Biochemist: The target is a host attachment protein from Brevundimonas, possibly just one domain of it, and the binder is an 89-residue helical miniprotein.

Target sequence: MPRKHRALFVLADGGRARFVERDPETRAFRTVREIDGAGSLAEVREERRRNPAVRSVQSATGASHTTGVEDPYRQAKAEFATGVAEAAVQALRSRGDHALILVAPARILGVLKDAIGATAPIADTLDRDLTKAPDIELERWLAPLERALNPVVPRP

Starting binder: MSAMRALFAEFEEYAEYLQRNGGTHREYRAFFNVKLFQFRELLKENGASPKQRRLYRVLARIVEAVDPDDDKTDLDAILDEFLDVLRSQ

Here is the predicted structure of the unmutated complex.
């Protein structure tokens, strides 16, 4: 039974993302796109430094009670993840036989899944930050997910 | 119409394959998530009867009940339930 779907892996955290797929010729995983959100987060930190009035009153308990205002840094991370989700959906439009596999920390997985919704097939998720792992180290993490999406059918 | 019939045949064929050969909860969930997405797209393109929308919701609930990090215990029971729902009127 031939493979029915190929995986486009989205490796992300709050500030970096990588799109990874198995190279059909070399059979190794390779990063095909990188998205860097560090500039946006740096801009948020710089804006807070220049405009101390934007610094909201943080509650002593750590829970936010500021009406309608979230931590700008956390918001920038969520906006970054939303942008990653949009890019991933767009990447699938040129890949008709692919499905997404999302690999990210749990909070980022939630944002990615919410932003993707029902617009693209999400086959699986893995709660792990692999954004810093070099391509050569990805096999042990990604191959099991790839096999689950396309189990090899050995019997004729 | 014929695309829907083909999709249901794929559901049944793969579920029966897994019953014969085994599989992990992660394998079950990954395949059925993709196929349920395809089912939803067909319903949007062709219109959905109340029965078809109900079937989609039941199948989605069954797939969501499969925990990819769980023991293989009860996997055959889950496949039996899925096939029963798929084959019901």

Where do they meet?

Structural biologist: Binder helix 2 lies across target residues A118 to T125 and reaches H5, L145, A148 and L149. Helix 1 meets the target's tail at P151 and V153. The site is largely nonpolar, with exposed backbone and an acidic D124. All structures and binding outcomes here are computed, not measured.

Biochemist: Binder E27, in helix 2, rests against target A148. Would the E27->F candidate be predicted to bind less well than the starting design?

Structural biologist: Yes, less well, and it has no reliable pose. The ring may be too bulky there, but that is an inference.

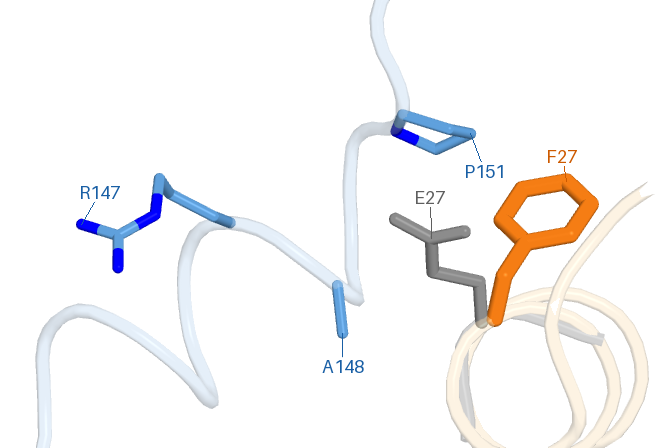
E27->F near target R147, A148 and P151, with the old side chain gray, the new one orange and target residues blue. Here and below, any dashes link polar atoms that lie close in one sampled model; the description keeps to bonds found in a majority of the models.

Biochemist: Suppose D74->A were introduced in helix 4, where the aspartate makes no lasting target contact. What would happen to binding?

Structural biologist: It would likely improve, so this becomes the running best. The alanine is also out of contact, and binder R26 loses its packing against target D124 and A148. The contacts don't explain the gain.

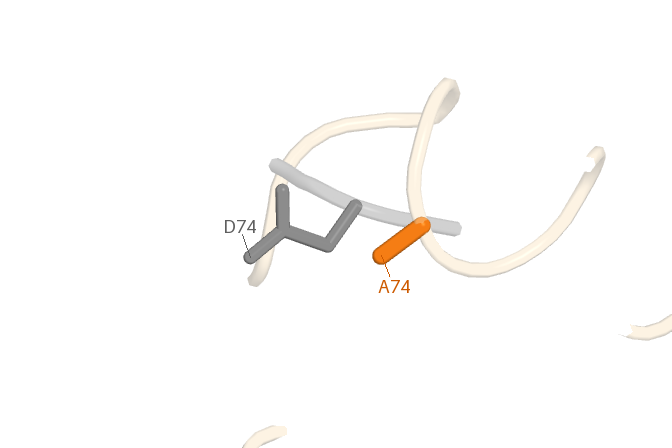
D74->A, with no target residue close enough to draw.

Biochemist: Binder Y14, in helix 1, touches target P2, P151 and V153 and hydrogen-bonds to the P151 backbone. R40, in helix 2, touches target A118. Frankly, is Y14->Q with R40->M bad news?

Structural biologist: No, the prediction is neutral, and the running best stands. Q14 keeps only P2, while M40 still meets A118. Binder R26 gains packing with D124 and N33 a hydrogen bond to the I122 backbone, which may offset the losses.

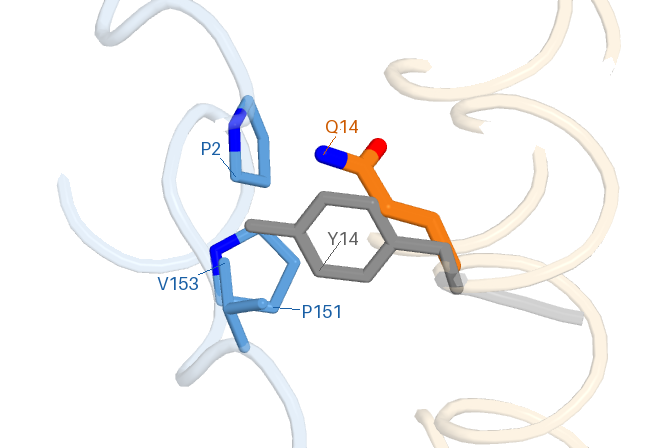
Y14->Q beside target P2, P151 and V153.

Biochemist: Binder Y14 still has those contacts, and F37, in helix 2, lies against target T119, A120 and P121. Would Y14->V with F37->W bind less well than the running best?

Structural biologist: No, it is predicted to bind better, and both carry forward. V14 only grazes V153, and binder E13 leaves P2. W37 keeps A120 and P121 and hydrogen-bonds to the A118 backbone. Tryptophan has a ring NH that phenylalanine lacks, a plausible advantage, though neither replacement is tested alone.

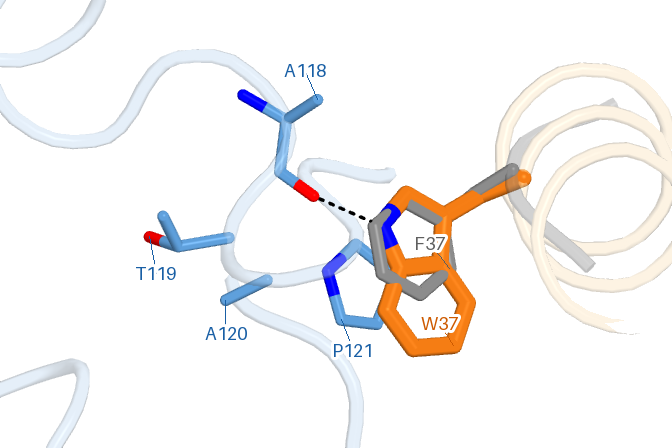
F37->W beside target A118, T119, A120 and P121.

Biochemist: Binder Y28, in helix 2, touches target P151, and R40 now just brushes A118. Suppose we introduce Y28->H and R40->K?

Structural biologist: Binding would probably weaken. H28 still meets P151, but K40 has no stable contact. A smaller ring may cover the proline less well, though either change could be responsible.

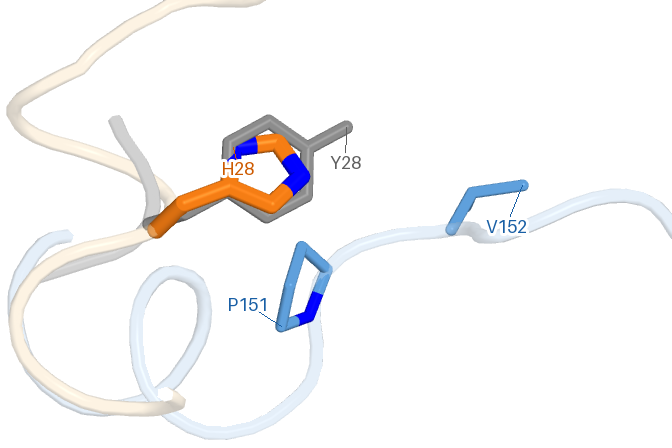
Y28->H near target P151 and V152.

Biochemist: Binder E13, in helix 1, touches target V153, and F31, in helix 2, touches P151. Is E13->I with F31->M bad news?

Structural biologist: Yes, predicted binding suffers. I13 loses V153, while M31 keeps P151 and binder W37 picks up T119. The lost contact could matter, as could exchanging a flat ring against proline for a flexible chain.

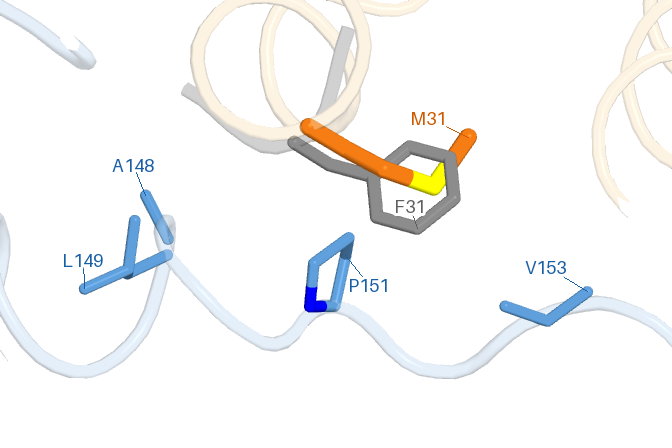
F31->M near target A148, L149, P151 and V153.

Biochemist: Binder Y17, in helix 1, lies on target V153 and P154. In helix 2, A30 contacts A123, A148 and L149, while E27 grazes A148 and E41 grazes A118. Would Y17->V, E27->D, A30->N and E41->R together bind less well?

Structural biologist: Yes, far less well in the prediction, with no dependable pose. I suspect the larger, polar asparagine fits poorly in A30's nonpolar niche, but the four changes can't be separated.

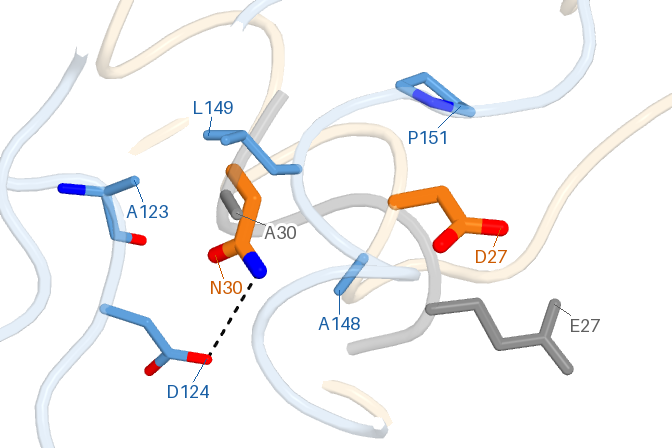
A30->N and E27->D near target A123, D124, A148, L149 and P151.

Biochemist: Binder E13 touches target V153. N33, in helix 2, rests on A123 and hydrogen-bonds to its backbone. What would E13->H with N33->R do?

Structural biologist: It would probably weaken binding. Yet H13 touches V153, R155 and P156 and hydrogen-bonds to the P154 backbone, while R33 keeps the A123 interactions and adds a salt bridge to D124. The added contacts leave the decline unexplained.

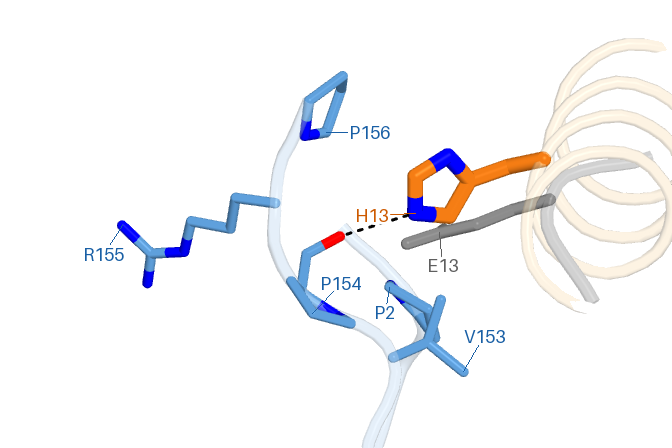
E13->H near target P2, V153, P154, R155 and P156.

Biochemist: Binder R29, in helix 2, forms a salt bridge with target D124. Is R29->Y bad news?

Structural biologist: Yes, modelled binding drops. Y29 leans on D124 but offers no positive charge, which likely costs it. Binder R26 gains a bridge to D124, apparently without making up the difference, and Y17 loses V153.

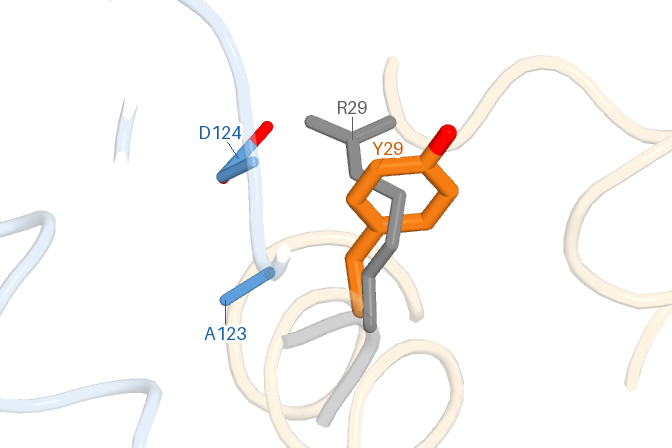
R29->Y beside target A123 and D124.

Biochemist: Binder R29 pairs with target D124, and A30 sits against A123, A148 and L149. Would R29->N with A30->W bind less well?

Structural biologist: Yes, the predicted loss is large, and no trustworthy pose emerges. The pair removes a favorable charge and puts the largest side chain where a methyl group fits, so crowding is a likely contributor.

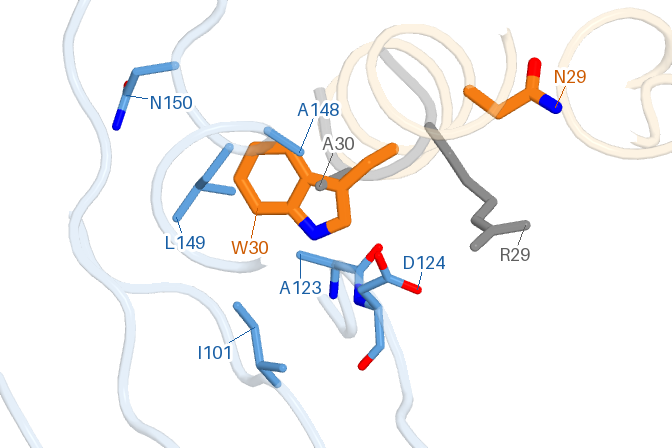
A30->W and R29->N, laid onto the earlier design's pose, near target I101, A123, D124, A148, L149 and N150.

Biochemist: Binder V14 grazes target V153, and Q38, in helix 2, hydrogen-bonds to H5. Suppose we make V14->G and Q38->E?

Structural biologist: Binding would probably weaken sharply. E38 keeps the H5 bond, and G14 just brushes P2. Binder Y17, Y28 and A30 lose V153, P151 and A148 respectively, although L18 gains P151 and R26 bonds with D124 and the T125 backbone. Glycine may loosen helix 1 where it faces the target.

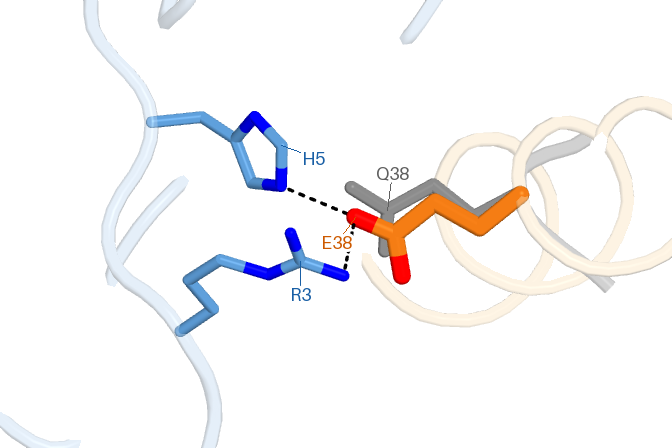
Q38->E beside target R3 and H5.

Biochemist: Binder K35, in helix 2, also hydrogen-bonds to target H5. Is K35->P bad news?

Structural biologist: Yes, predicted binding suffers badly, and the pose becomes uncertain. Proline cannot make that bond and lacks the backbone NH a helix needs, so it probably distorts the main binding helix.

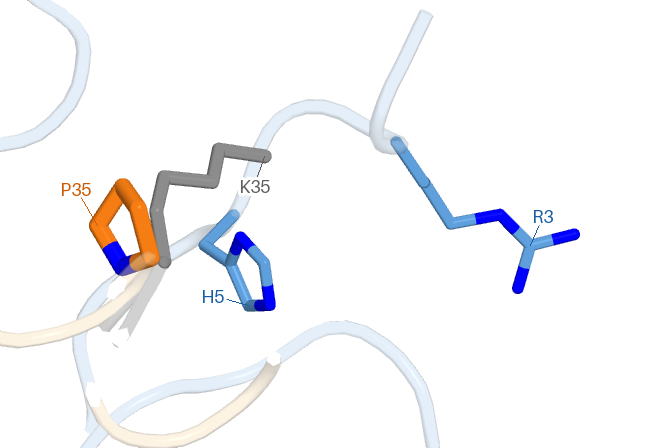
K35->P near target R3 and H5.

Biochemist: Binder E13 meets target V153, and R29 bridges to D124. Would E13->V with R29->D bind less well?

Structural biologist: Yes, much less well by prediction, without a reliable pose. Aspartate at 29 would face another acid, so repulsion is plausible. Valine, a poor helix former, may contribute.

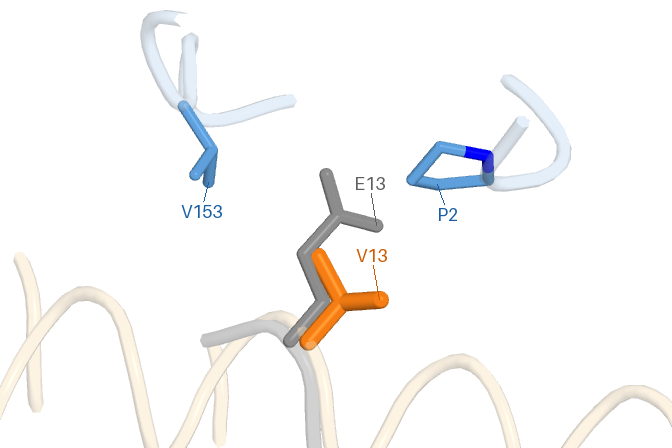
E13->V, laid onto the earlier design's pose, near target P2 and V153.

Biochemist: Binder E13 touches target V153, N33 bonds to the A123 backbone, and R40 and E41 graze A118. What would E13->A, N33->F, R40->M and E41->I do together?

Structural biologist: They would probably weaken binding greatly, and no convincing pose appears. Phenylalanine's ring cannot supply N33's hydrogen bond, which is one possible cause among four changes.

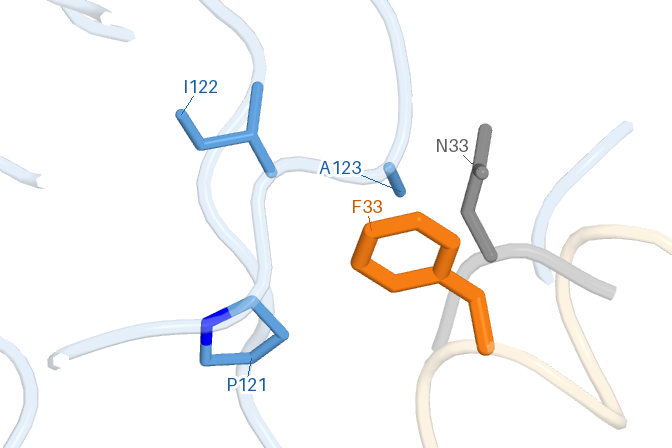
N33->F near target P121, I122 and A123.

Biochemist: Binder Y17 lies on target V153 and P154, and Q38 bonds to H5. E45 in helix 2 and V58 in helix 3 have no lasting target contact. Are Y17->H, Q38->E, E45->K and V58->I together bad news?

Structural biologist: No, good news: predicted binding rises, and all four carry forward. H17 touches V152, and E38 keeps H5 while adding a salt bridge to R3. K45 and I58 stay out of contact. Binder E13 and F31 gain P2, though R29 loses its D124 bridge and K35 comes close to the like-charged R3. The new bridge may help, but Q38->E also appeared in a much poorer candidate, without that bridge, so context seems to matter.

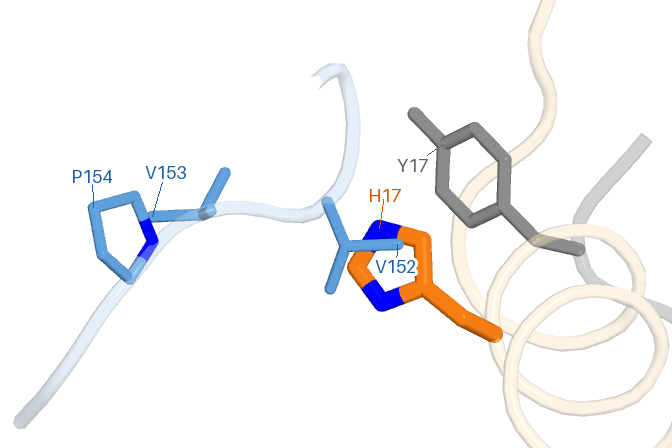
Y17->H beside target V152, V153 and P154.

Biochemist: Binder E13 now touches target M1 and P2 and hydrogen-bonds to the M1 backbone. I62, in helix 3, makes no stable target contact. Would E13->L with I62->G bind less well?

Structural biologist: No, it is expected to bind better and becomes the running best. L13 settles against V153, and G62 stays out of contact. Binder V14 gains P2, L18 gains P151 and R26 bridges to D124, while Y28, A30 and F31 lose P151, A148 and P2 respectively. Leucine is nonpolar and favors helices, which may suit this spot, but its effect is not isolated.

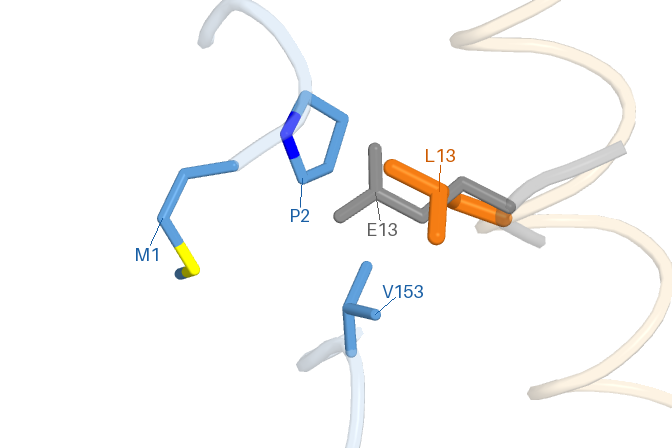
E13->L near target M1, P2 and V153.

Biochemist: Binder Q52 in helix 3 and D76 in helix 4 have no persistent target contact. Suppose we introduce Q52->D and D76->Y?

Structural biologist: Binding would probably weaken, so the running best stands. Neither new residue engages the target, and the contacts offer no explanation.

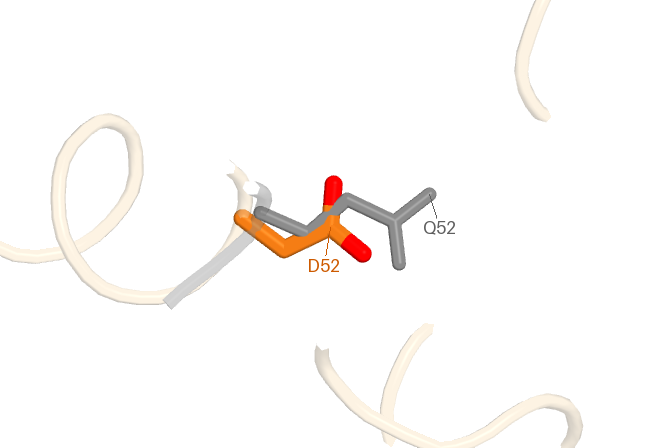
Q52->D, with no target residue close enough to draw.

Biochemist: Which design comes out best overall?

Structural biologist: The one carrying E13->L, Y14->V, Y17->H, F37->W, Q38->E, E45->K, V58->I, I62->G and D74->A. It is predicted to bind far better than the start, with a confidently modelled interface.

Final binder: MSAMRALFAEFELVAEHLQRNGGTHREYRAFFNVKLWEFRELLKKNGASPKQRRLYRILARGVEAVDPDDDKTALDAILDEFLDVLRSQ

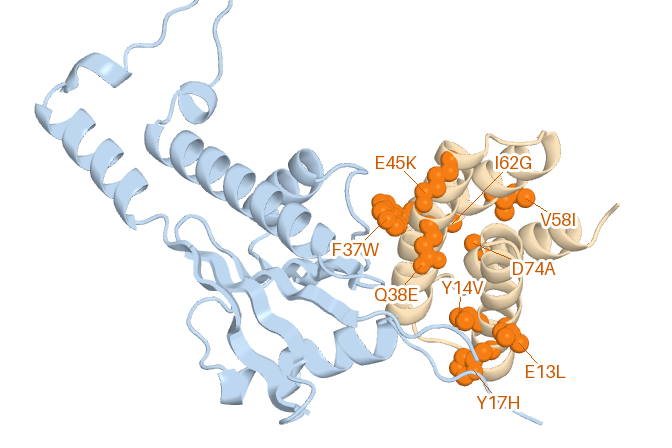
The whole final complex, with the target pale blue, the binder pale orange and side chains that differ from the start as orange spheres.

Biochemist: So what does this target want from a binder?

Structural biologist: The predictions favor an intact helix 2 with positive R26 and R29 facing target D124, a small A30 against L149, and N33 bonding to the A123 backbone. Nonpolar V34 meets H5 and A123, W37 covers A120 and P121 while bonding to the A118 backbone, and acidic E38 pairs with R3 and H5.

On helix 1, the best model has acidic E10 against target R3, nonpolar L13, V14 and L18 against V153, P2 and P151 respectively, and H17 along P151 to P154, bonding to the V152 backbone. Many of these preferences come from combined replacements or the final model alone, so they are tentative.

The clearest things to avoid are proline at binder position 35, phenylalanine at 27 and giving up the arginine at 29. Less certainly, the predictions disfavor larger residues at 30, glycine at 14 and a side chain at 33 that cannot hydrogen-bond.